Refining a minibinder against a Variovorax DUF302 protein, substitution by substitution

A tryptophan on a short stretch of helix is the most distinctive residue of the site considered here, with a broad indole ring that offers both a greasy face and a hydrogen-bond donor. It belongs to the target, a DUF302 domain-containing protein from Variovorax sp. WS11, and the binder is a helical miniprotein of 69 residues. Nothing here has been tested at the bench: the structures and all effects on binding are a model's predictions.

Target sequence: MRAMRPFILGAAALLTACASTSTVRPVSGAKFETVCIERNADVYVEDLLPAIEDAFRRNGIATRVFDTSPAPCPYRVTYAASRRWDLKPFMSDARISLYHDRELVGEATYALPSGVFGGGGINPDKWRGASFKIDPILDKMLASLKSPG

Starting binder: PPIPEEDIEILKDFLIDYIDRNDDDEELSEEDEELFMKGASLLNKIYNGEYLSEEDREEFEEIIERIKQ

Modelled complex:
């Protein structure tokens, strides 16, 4: 067995510490064609809802936005996000969750590291819009549904 | 001596302009990226009330001169 080189990965971890963190729970279960997105008036990241709609539609899934329960279809998307201020506003974190009949069946999260410069460090991409931040993780979350039939 | 407020505003305007250009997918020079990284670090020290060394003050003045070019 060759000696492991964990300290080399430590240098790579420093690069990761300067970037966002993301988690993805890929969608499981049966294929579906429509989701209902519950509008969240407590989210002040104004481009997030359009970005979520575009991400689902790009993956072949129609969207319907609704304001009051119950959802008009069995697949429900909820979202939450925080806006912070440093020179300009930026989205510091987001969570997009997909439910089928109250069961969580997919989820994607985005977060900037806490700390320096109001969080997220000095990376200018921290001020990029919602689509820049969530498109990769929503594409990953929805990847299994794009399989040709 | 304290750093002039007008120079702090010049730096802030540059940093915001850089952020906006990056958001518009504009090509950004290596020099502008260097100025952004150094300038943002110094501005963070100023806003947190951290002591600025003589090297920090010299770097701040250099950044302001390069921004004005």
């Amino acid at each position: 067995m060759r000696a492991m080189r964990p300290f080399i990965l430590g240098a790579a971890a420093l690069l990761t510490a300067c970037a966002s963190t993301s988690t993805v729970r890929p969608v499981s279960g049966a294929k579906f064609e429509t989701v209902c997105i519950e509008r969240n008036a407590d989210v002040y990241v104004e481009d997030l809802l359009p970005a979520i709609e575009d991400a689902f539609r790009r993956n072949g899934i129609a969207t319907r936005v609704f304001d009051t329960s119950p959802a008009p279809c069995p697949y429900r998307v909820t979202y939450a996000a925080s806006r912070r201020w440093d020179l300009k506003p930026f989205m510091s974190d987001a969570r997009i969750s997909l439910y089928h009949d109250r069961e969580l069946v997919g989820e994607a999260t985005y977060a900037l590291p806490s700390g320096v410069f109001g969080g997220g460090g000095i990376n200018p991409d921290k001020w990029r819009g919602a689509s820049f931040k969530i498109d990769p993780i929503l594409d990953k979350m929805l990847a299994s549904l794009k399989s040709p039939g | 001596p304290p750093i002039p407020e007008e120079d702090i505003e010049i730096l802030k305007d540059f940093l915001i302009d850089y952020i906006d250009r990056n958001d518009d997918d504009e090509e950004l020079s290596e020099e502008d990226e260097e100025l952004f990284m150094k300038g943002a670090s110094l501005l963070n020290k100023i806003y947190n009330g951290e002591y600025l060394s003589e090297e920090d003050r010299e770097e701040f003045e250099e950044i302001i001169e390069r921004i004005k070019q």

That tryptophan is the target's Trp127, and most of the site around it lies in loops. Every target residue discussed is numbered above 80, so lower numbers always belong to the binder. Each candidate is built on the best design so far, the incumbent, and compared with it. The first incumbent is the starting binder, which the model cannot place on the target with confidence.

The first candidate, A40M/Y47M, is predicted to improve binding. Both substitutions lie in the binder's second helix. Met40 rests against the target's Leu87 and Ile122, while Met47 finds no consistent partner. A long, flexible, nonpolar side chain plausibly reaches these aliphatic residues better than alanine can, but the substitutions arrive together and neither can take the credit alone. Both are carried forward.

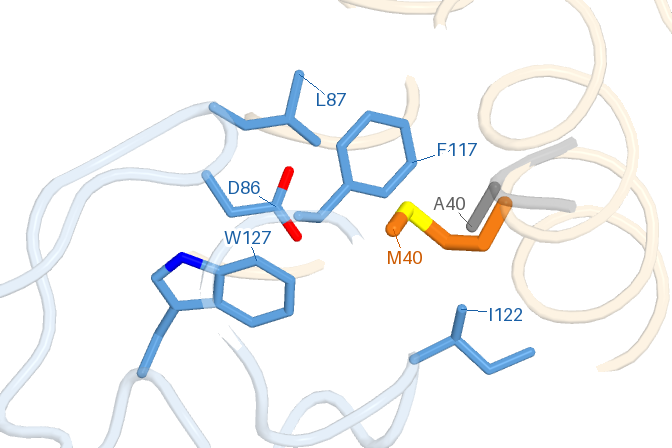
A40M near the target's Leu87, Ile122 and Trp127, with the old side chain in gray, the new one in orange and target residues in blue. Dashes in these pictures mark polar contacts in a single prediction; the text goes by what most predictions agree on, which may be fewer bonds.

K12R, in the first helix, leaves predicted affinity about where it was. The binder's Lys12 only grazes the target's Leu87, and arginine does the same. One long cation replaces another beside a residue that cannot pair with either charge, and the incumbent keeps its lysine.

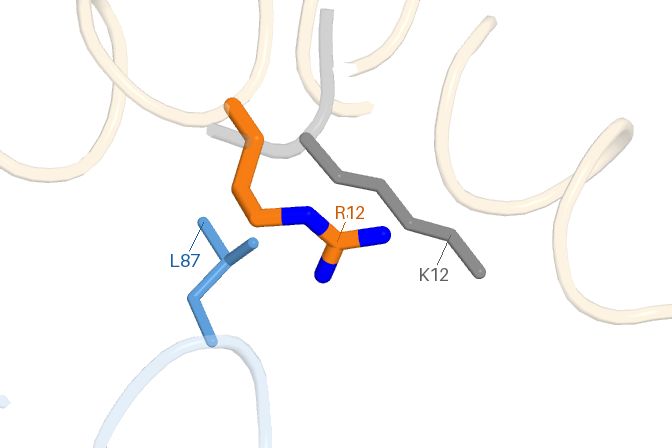
K12R beside the target's Leu87.

L43F ranks level with the incumbent. Leu43, in the second helix, brushes the target's Leu87, and the larger phenylalanine makes fuller contact with it. The added contact brings no evident reward, a reminder that touching more of a target need not make a better design. The substitution is dropped.

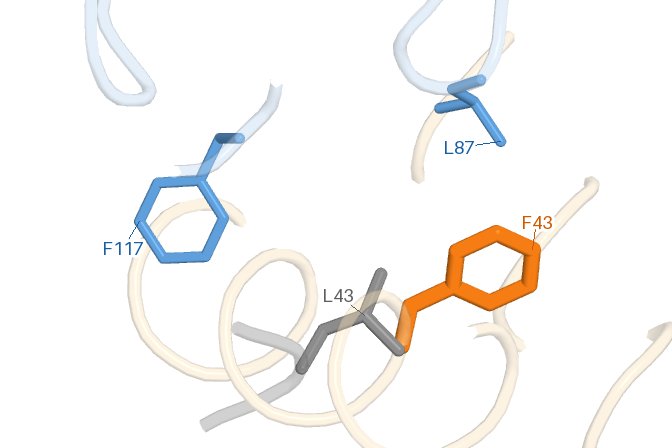
L43F with the target's Leu87 and Phe117.

S41V gives a predicted gain. Ser41, also in the second helix, has no lasting contact with the target, whereas valine lightly touches Phe117 and Ile122. Replacing a hydroxyl with a small hydrocarbon group may suit the rim of this nonpolar patch, although such light contact is only a tentative explanation. Val41 joins the incumbent.

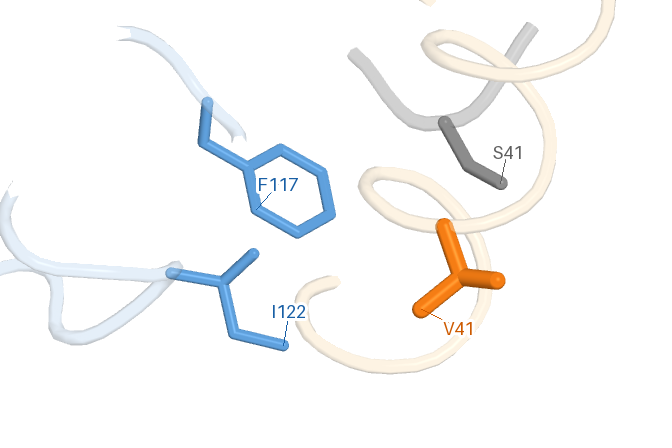
S41V next to the target's Phe117 and Ile122.

I19M ranks worse. In the first helix, Ile19 lies against the target's Trp127, and methionine keeps that contact while extending to Leu87 and Lys88. Elsewhere, the binder's Met40 reaches Trp127 and its Asp23 gains a hydrogen bond to the backbone of Gly129, but Asn22 stops leaning on Pro124. That loss may matter, or the stiffer, branched isoleucine may simply fit better; the contacts do not settle it. Ile19 stays.

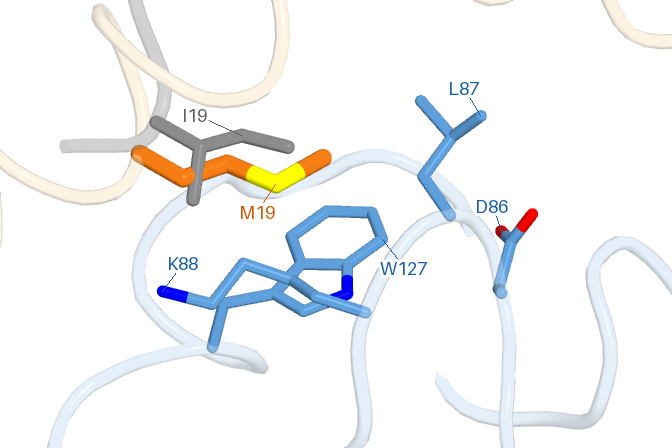
I19M among the target's Leu87, Lys88 and Trp127.

With N44H, predicted affinity is much higher. Asn44, in the second helix, sits against the target's Phe117. Histidine preserves that contact, and also meets Asp86 and forms a hydrogen bond with it. An imidazole ring seems well matched to a spot where an aromatic residue adjoins an acidic one, since it offers a flat surface to the first and an NH group to the second.

The change is felt elsewhere too. The binder's Lys12 settles against Leu87, Met40 reaches Trp127, and Asn22 forms a hydrogen bond to the backbone of Pro124, suggesting that both helices are better seated. His44 is carried forward.

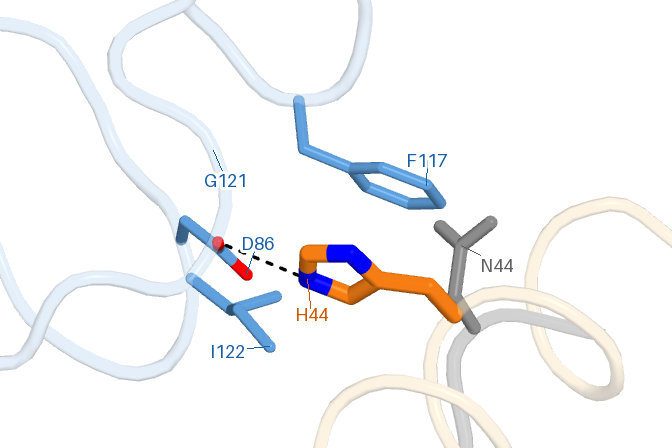
N44H with the target's Asp86, Phe117 and Ile122.

D23E makes no appreciable difference to the ranking. Asp23, in the first helix, lies along the target's Arg128 and forms a salt bridge with it. The longer glutamate still touches Arg128 and adds contact with Trp127, but its salt bridge is to Lys88 instead. Exchanging one basic partner for another appears to be an even trade, and Asp23 remains.

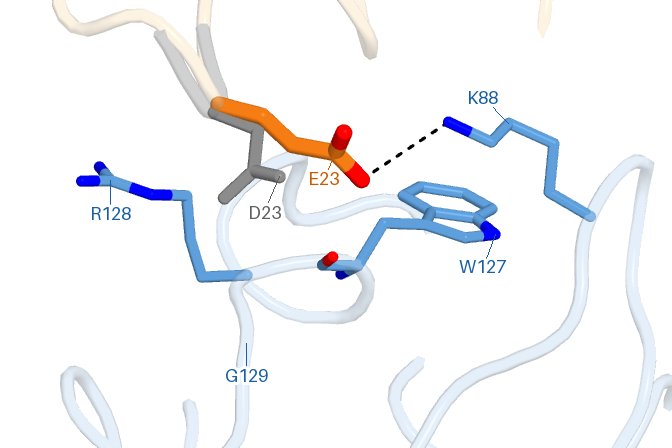
D23E among the target's Lys88, Trp127 and Arg128.

The candidate I19V/F36M brings a large predicted loss. Valine at position 19 still meets the target's Trp127 and also touches Lys88, while methionine at position 36, in the second helix, meets Pro124 as phenylalanine did. The visible damage is elsewhere: the binder's Lys12 leaves Leu87, Ile16 leaves Lys88, and Asn22 loses its hydrogen bond to the Pro124 backbone. Trimming the isoleucine or removing the aromatic ring could each unsettle the fit, and this pair cannot tell us which does. Neither is kept.

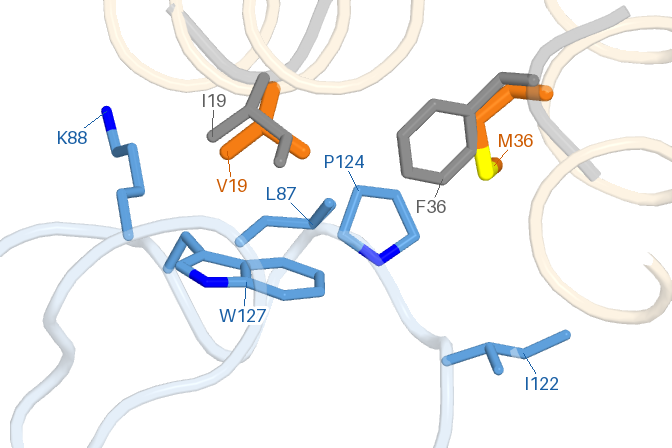
I19V/F36M with the target's Lys88, Pro124 and Trp127.

L43I ranks higher than the incumbent. Leu43 by now rests against the target's Leu87, yet isoleucine has no persistent target contact, and the binder's Ile16 also loses touch with Lys88. The contacts do not explain this result. The altered branching might change how the binder's own helices fit together, but that is conjecture. Ile43 is adopted.

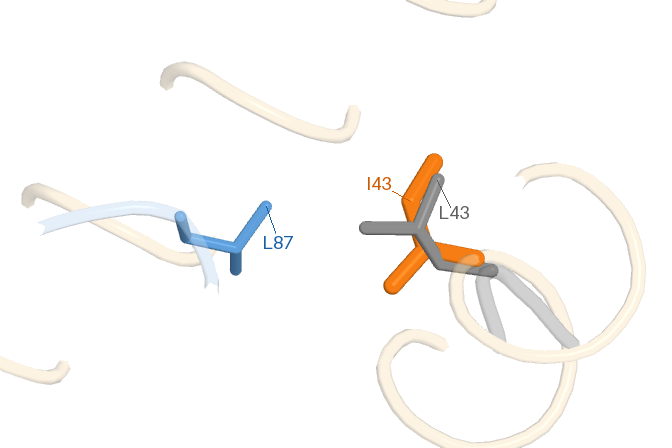
L43I near the target's Leu87.

I16V/D20F, both in the first helix, is predicted to impair binding severely. Ile16 sits against the target's Leu87, which the shorter valine only skims. Asp20 forms a salt bridge with Lys88, whereas phenylalanine can lie along the lysine but cannot answer its charge. The binder's Ile19 picks up contact with Lys88, and Asn22 loses its snug contact with Pro124. The broken salt bridge is a natural suspect, though this candidate alone cannot separate the substitutions. The incumbent stands.

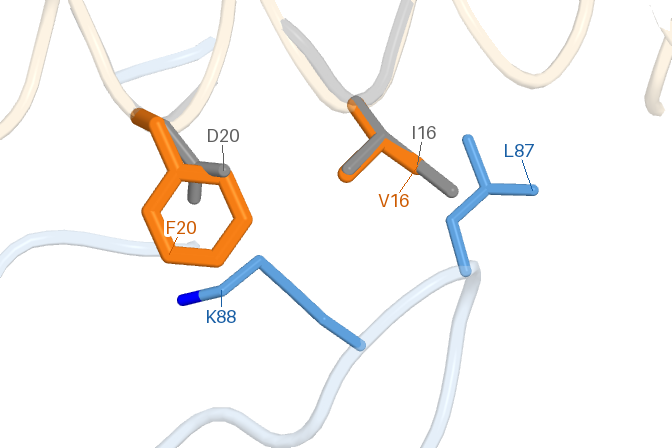
I16V/D20F with the target's Leu87 and Lys88, the old binder laid onto the new pose.

I19V/N22D ranks far lower, and the model can no longer place the binder reliably. In the incumbent, Ile19 meets the target's Trp127, while Asn22 nestles against Pro124 and hydrogen-bonds to both its backbone and Asp125. Aspartate has nearly the shape of asparagine, but lacks the amide's hydrogen-bond donor and would bring a negative charge up to Asp125. That is a plausible cause, but I19V was also part of an earlier pair that fared badly, so the blame cannot be assigned. Both substitutions are discarded.

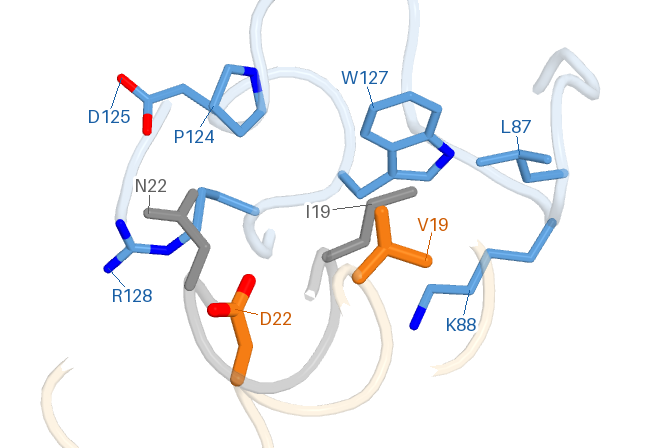
I19V/N22D with the target's Pro124, Asp125 and Trp127.

F36L produces a steep predicted loss. Leucine still touches the target's Pro124, but the binder's Tyr18 comes away from that proline, and Met47 and Asn48 lose the contacts they have in the incumbent with Phe117. Aromatic rings stack well against proline, and Phe36 may provide a flat support that sets the position of the whole binder. This reading also fits the earlier pair containing F36M. Phe36 is retained.

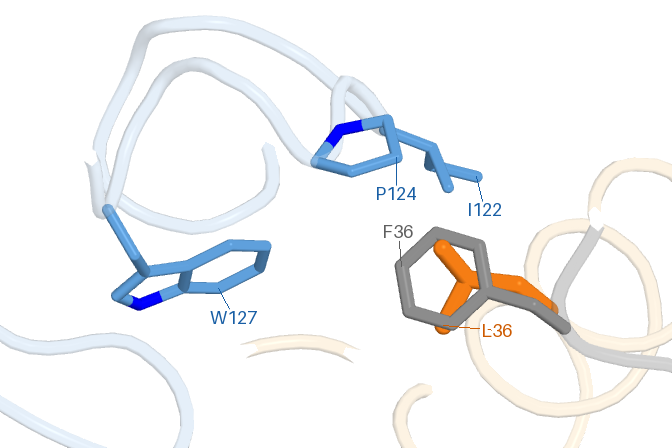
F36L with the target's Ile122, Pro124 and Trp127.

For D23A, predicted binding is essentially unchanged. In the current incumbent, Asp23 lies against the target's Arg128 and hydrogen-bonds to the backbone of Gly129; alanine makes only glancing contact with Trp127 and Arg128. Together with D23E, this suggests that the position contributes little on balance, perhaps because water competes well for its polar partners. The incumbent is unchanged.

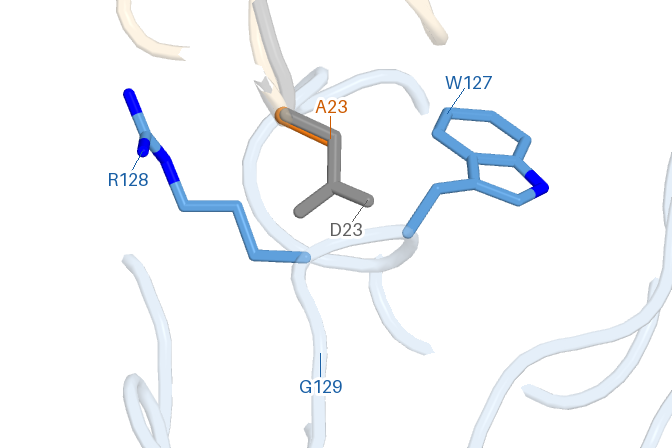
D23A beside the target's Trp127, Arg128 and Gly129.

M40F ranks much worse. Met40 fits among the target's Leu87, Ile122 and Trp127, and phenylalanine touches all of these along with Asp86 and Phe117. Farther along the second helix, however, Met47 and Asn48 part from Phe117. The likely reading is that a rigid ring pushes the helix out of position where a pliable methionine adapts to the space. Met40 stays.

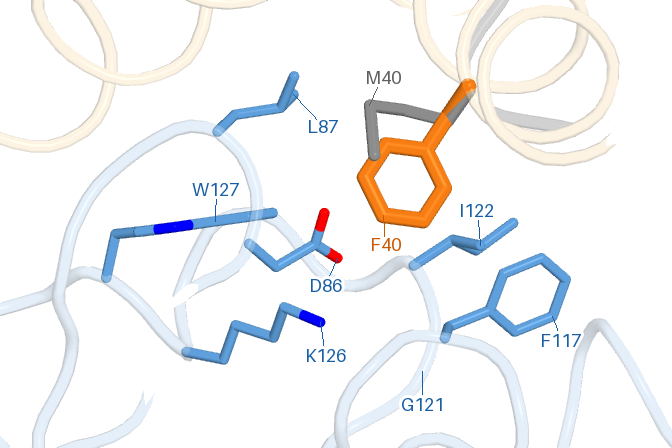
M40F among the target's Leu87, Phe117, Ile122 and Trp127, the old binder laid onto the new pose.

I16V on its own ranks about the same as the incumbent. Isoleucine's firm contact with the target's Leu87 gives way to faint ones with Leu87 and Lys88, at no apparent cost. This sheds light on I16V/D20F, which was built on the same incumbent: its large predicted loss probably comes from D20F and the removal of the salt bridge. With nothing gained here, Ile16 is kept.

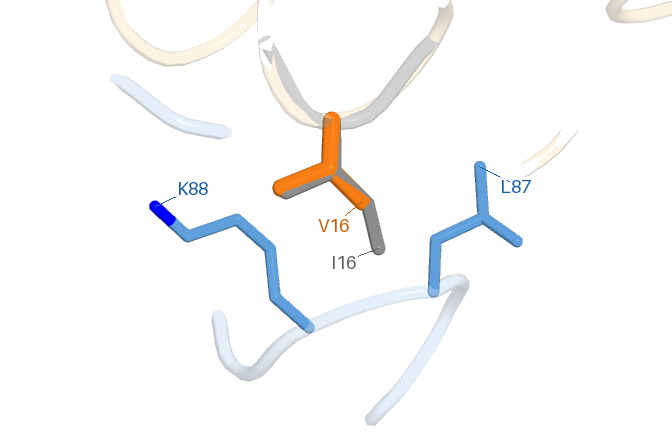
I16V near the target's Leu87 and Lys88.

With H44F, predicted affinity is far lower. Phenylalanine keeps the contact with the target's Phe117 and adds Val116, but gives up both the contact and the hydrogen bond with Asp86. The binder's Met47 and Asn48 again lose Phe117. Since asparagine is polar and phenylalanine is aromatic, and both rank well below histidine, the position seems to need a ring and a donor that can reach Asp86 in the same side chain. His44 remains.

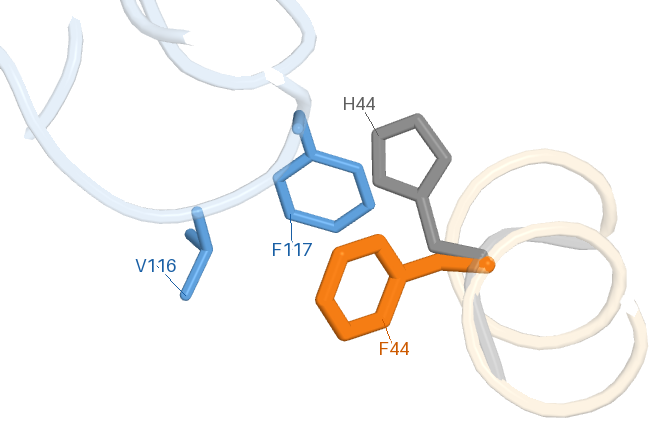
H44F with the target's Val116 and Phe117, the old binder laid onto the new pose.

The best design overall carries A40M/S41V/L43I/N44H/Y47M, all in the second helix. It ranks far better than the starting binder, and its interface is predicted with confidence.

Final binder: PPIPEEDIEILKDFLIDYIDRNDDDEELSEEDEELFMKGMVLIHKIMNGEYLSEEDREEFEEIIERIKQ

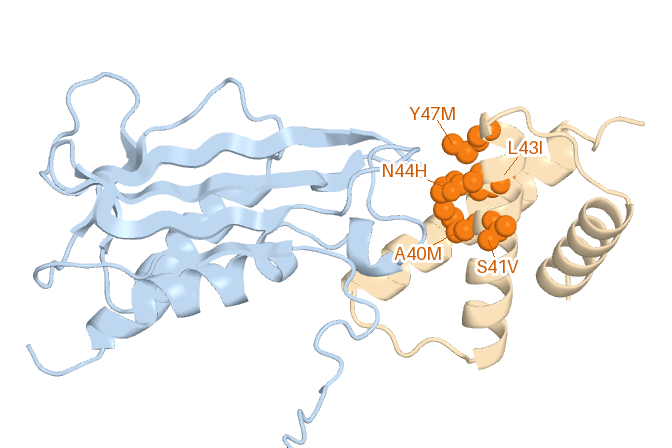
The whole final complex, with the target in pale blue, the binder in pale orange and the side chains that differ from the start as orange spheres.

For this target, the predictions favor a nonpolar center bordered by well-matched polar groups. On the binder's second helix, they favor histidine at 44 to engage the target's Asp86 and Phe117, flexible methionine at 40 among Leu87, Ile122 and Trp127, and an aromatic ring at 36 against Pro124. Met37 adds contact with Ile122, and Met47 and Asn48 with Phe117. Valine is preferred to serine at 41, and isoleucine to leucine at 43, the latter for reasons the interface does not reveal.

On the first helix, the predictions favor isoleucine at 19 against the target's Trp127 and an acid at 20 for Lys88. Asparagine at 22, bonded to Pro124 and Asp125, looks worth preserving, although it was never changed alone. Leu15 and Ile16 cover Leu87, Tyr18 meets Pro124, and Asp25 in the following loop pairs with Arg128. Positions 12, 16 and 23 tolerate the substitutions tried.

The changes to avoid, by these predictions, are phenylalanine at 40 or 44 and probably at 20, methionine at 19, and an aliphatic replacement for Phe36. Extra contacts at one position are a poor guide here, since they can come with the loss of others across the interface.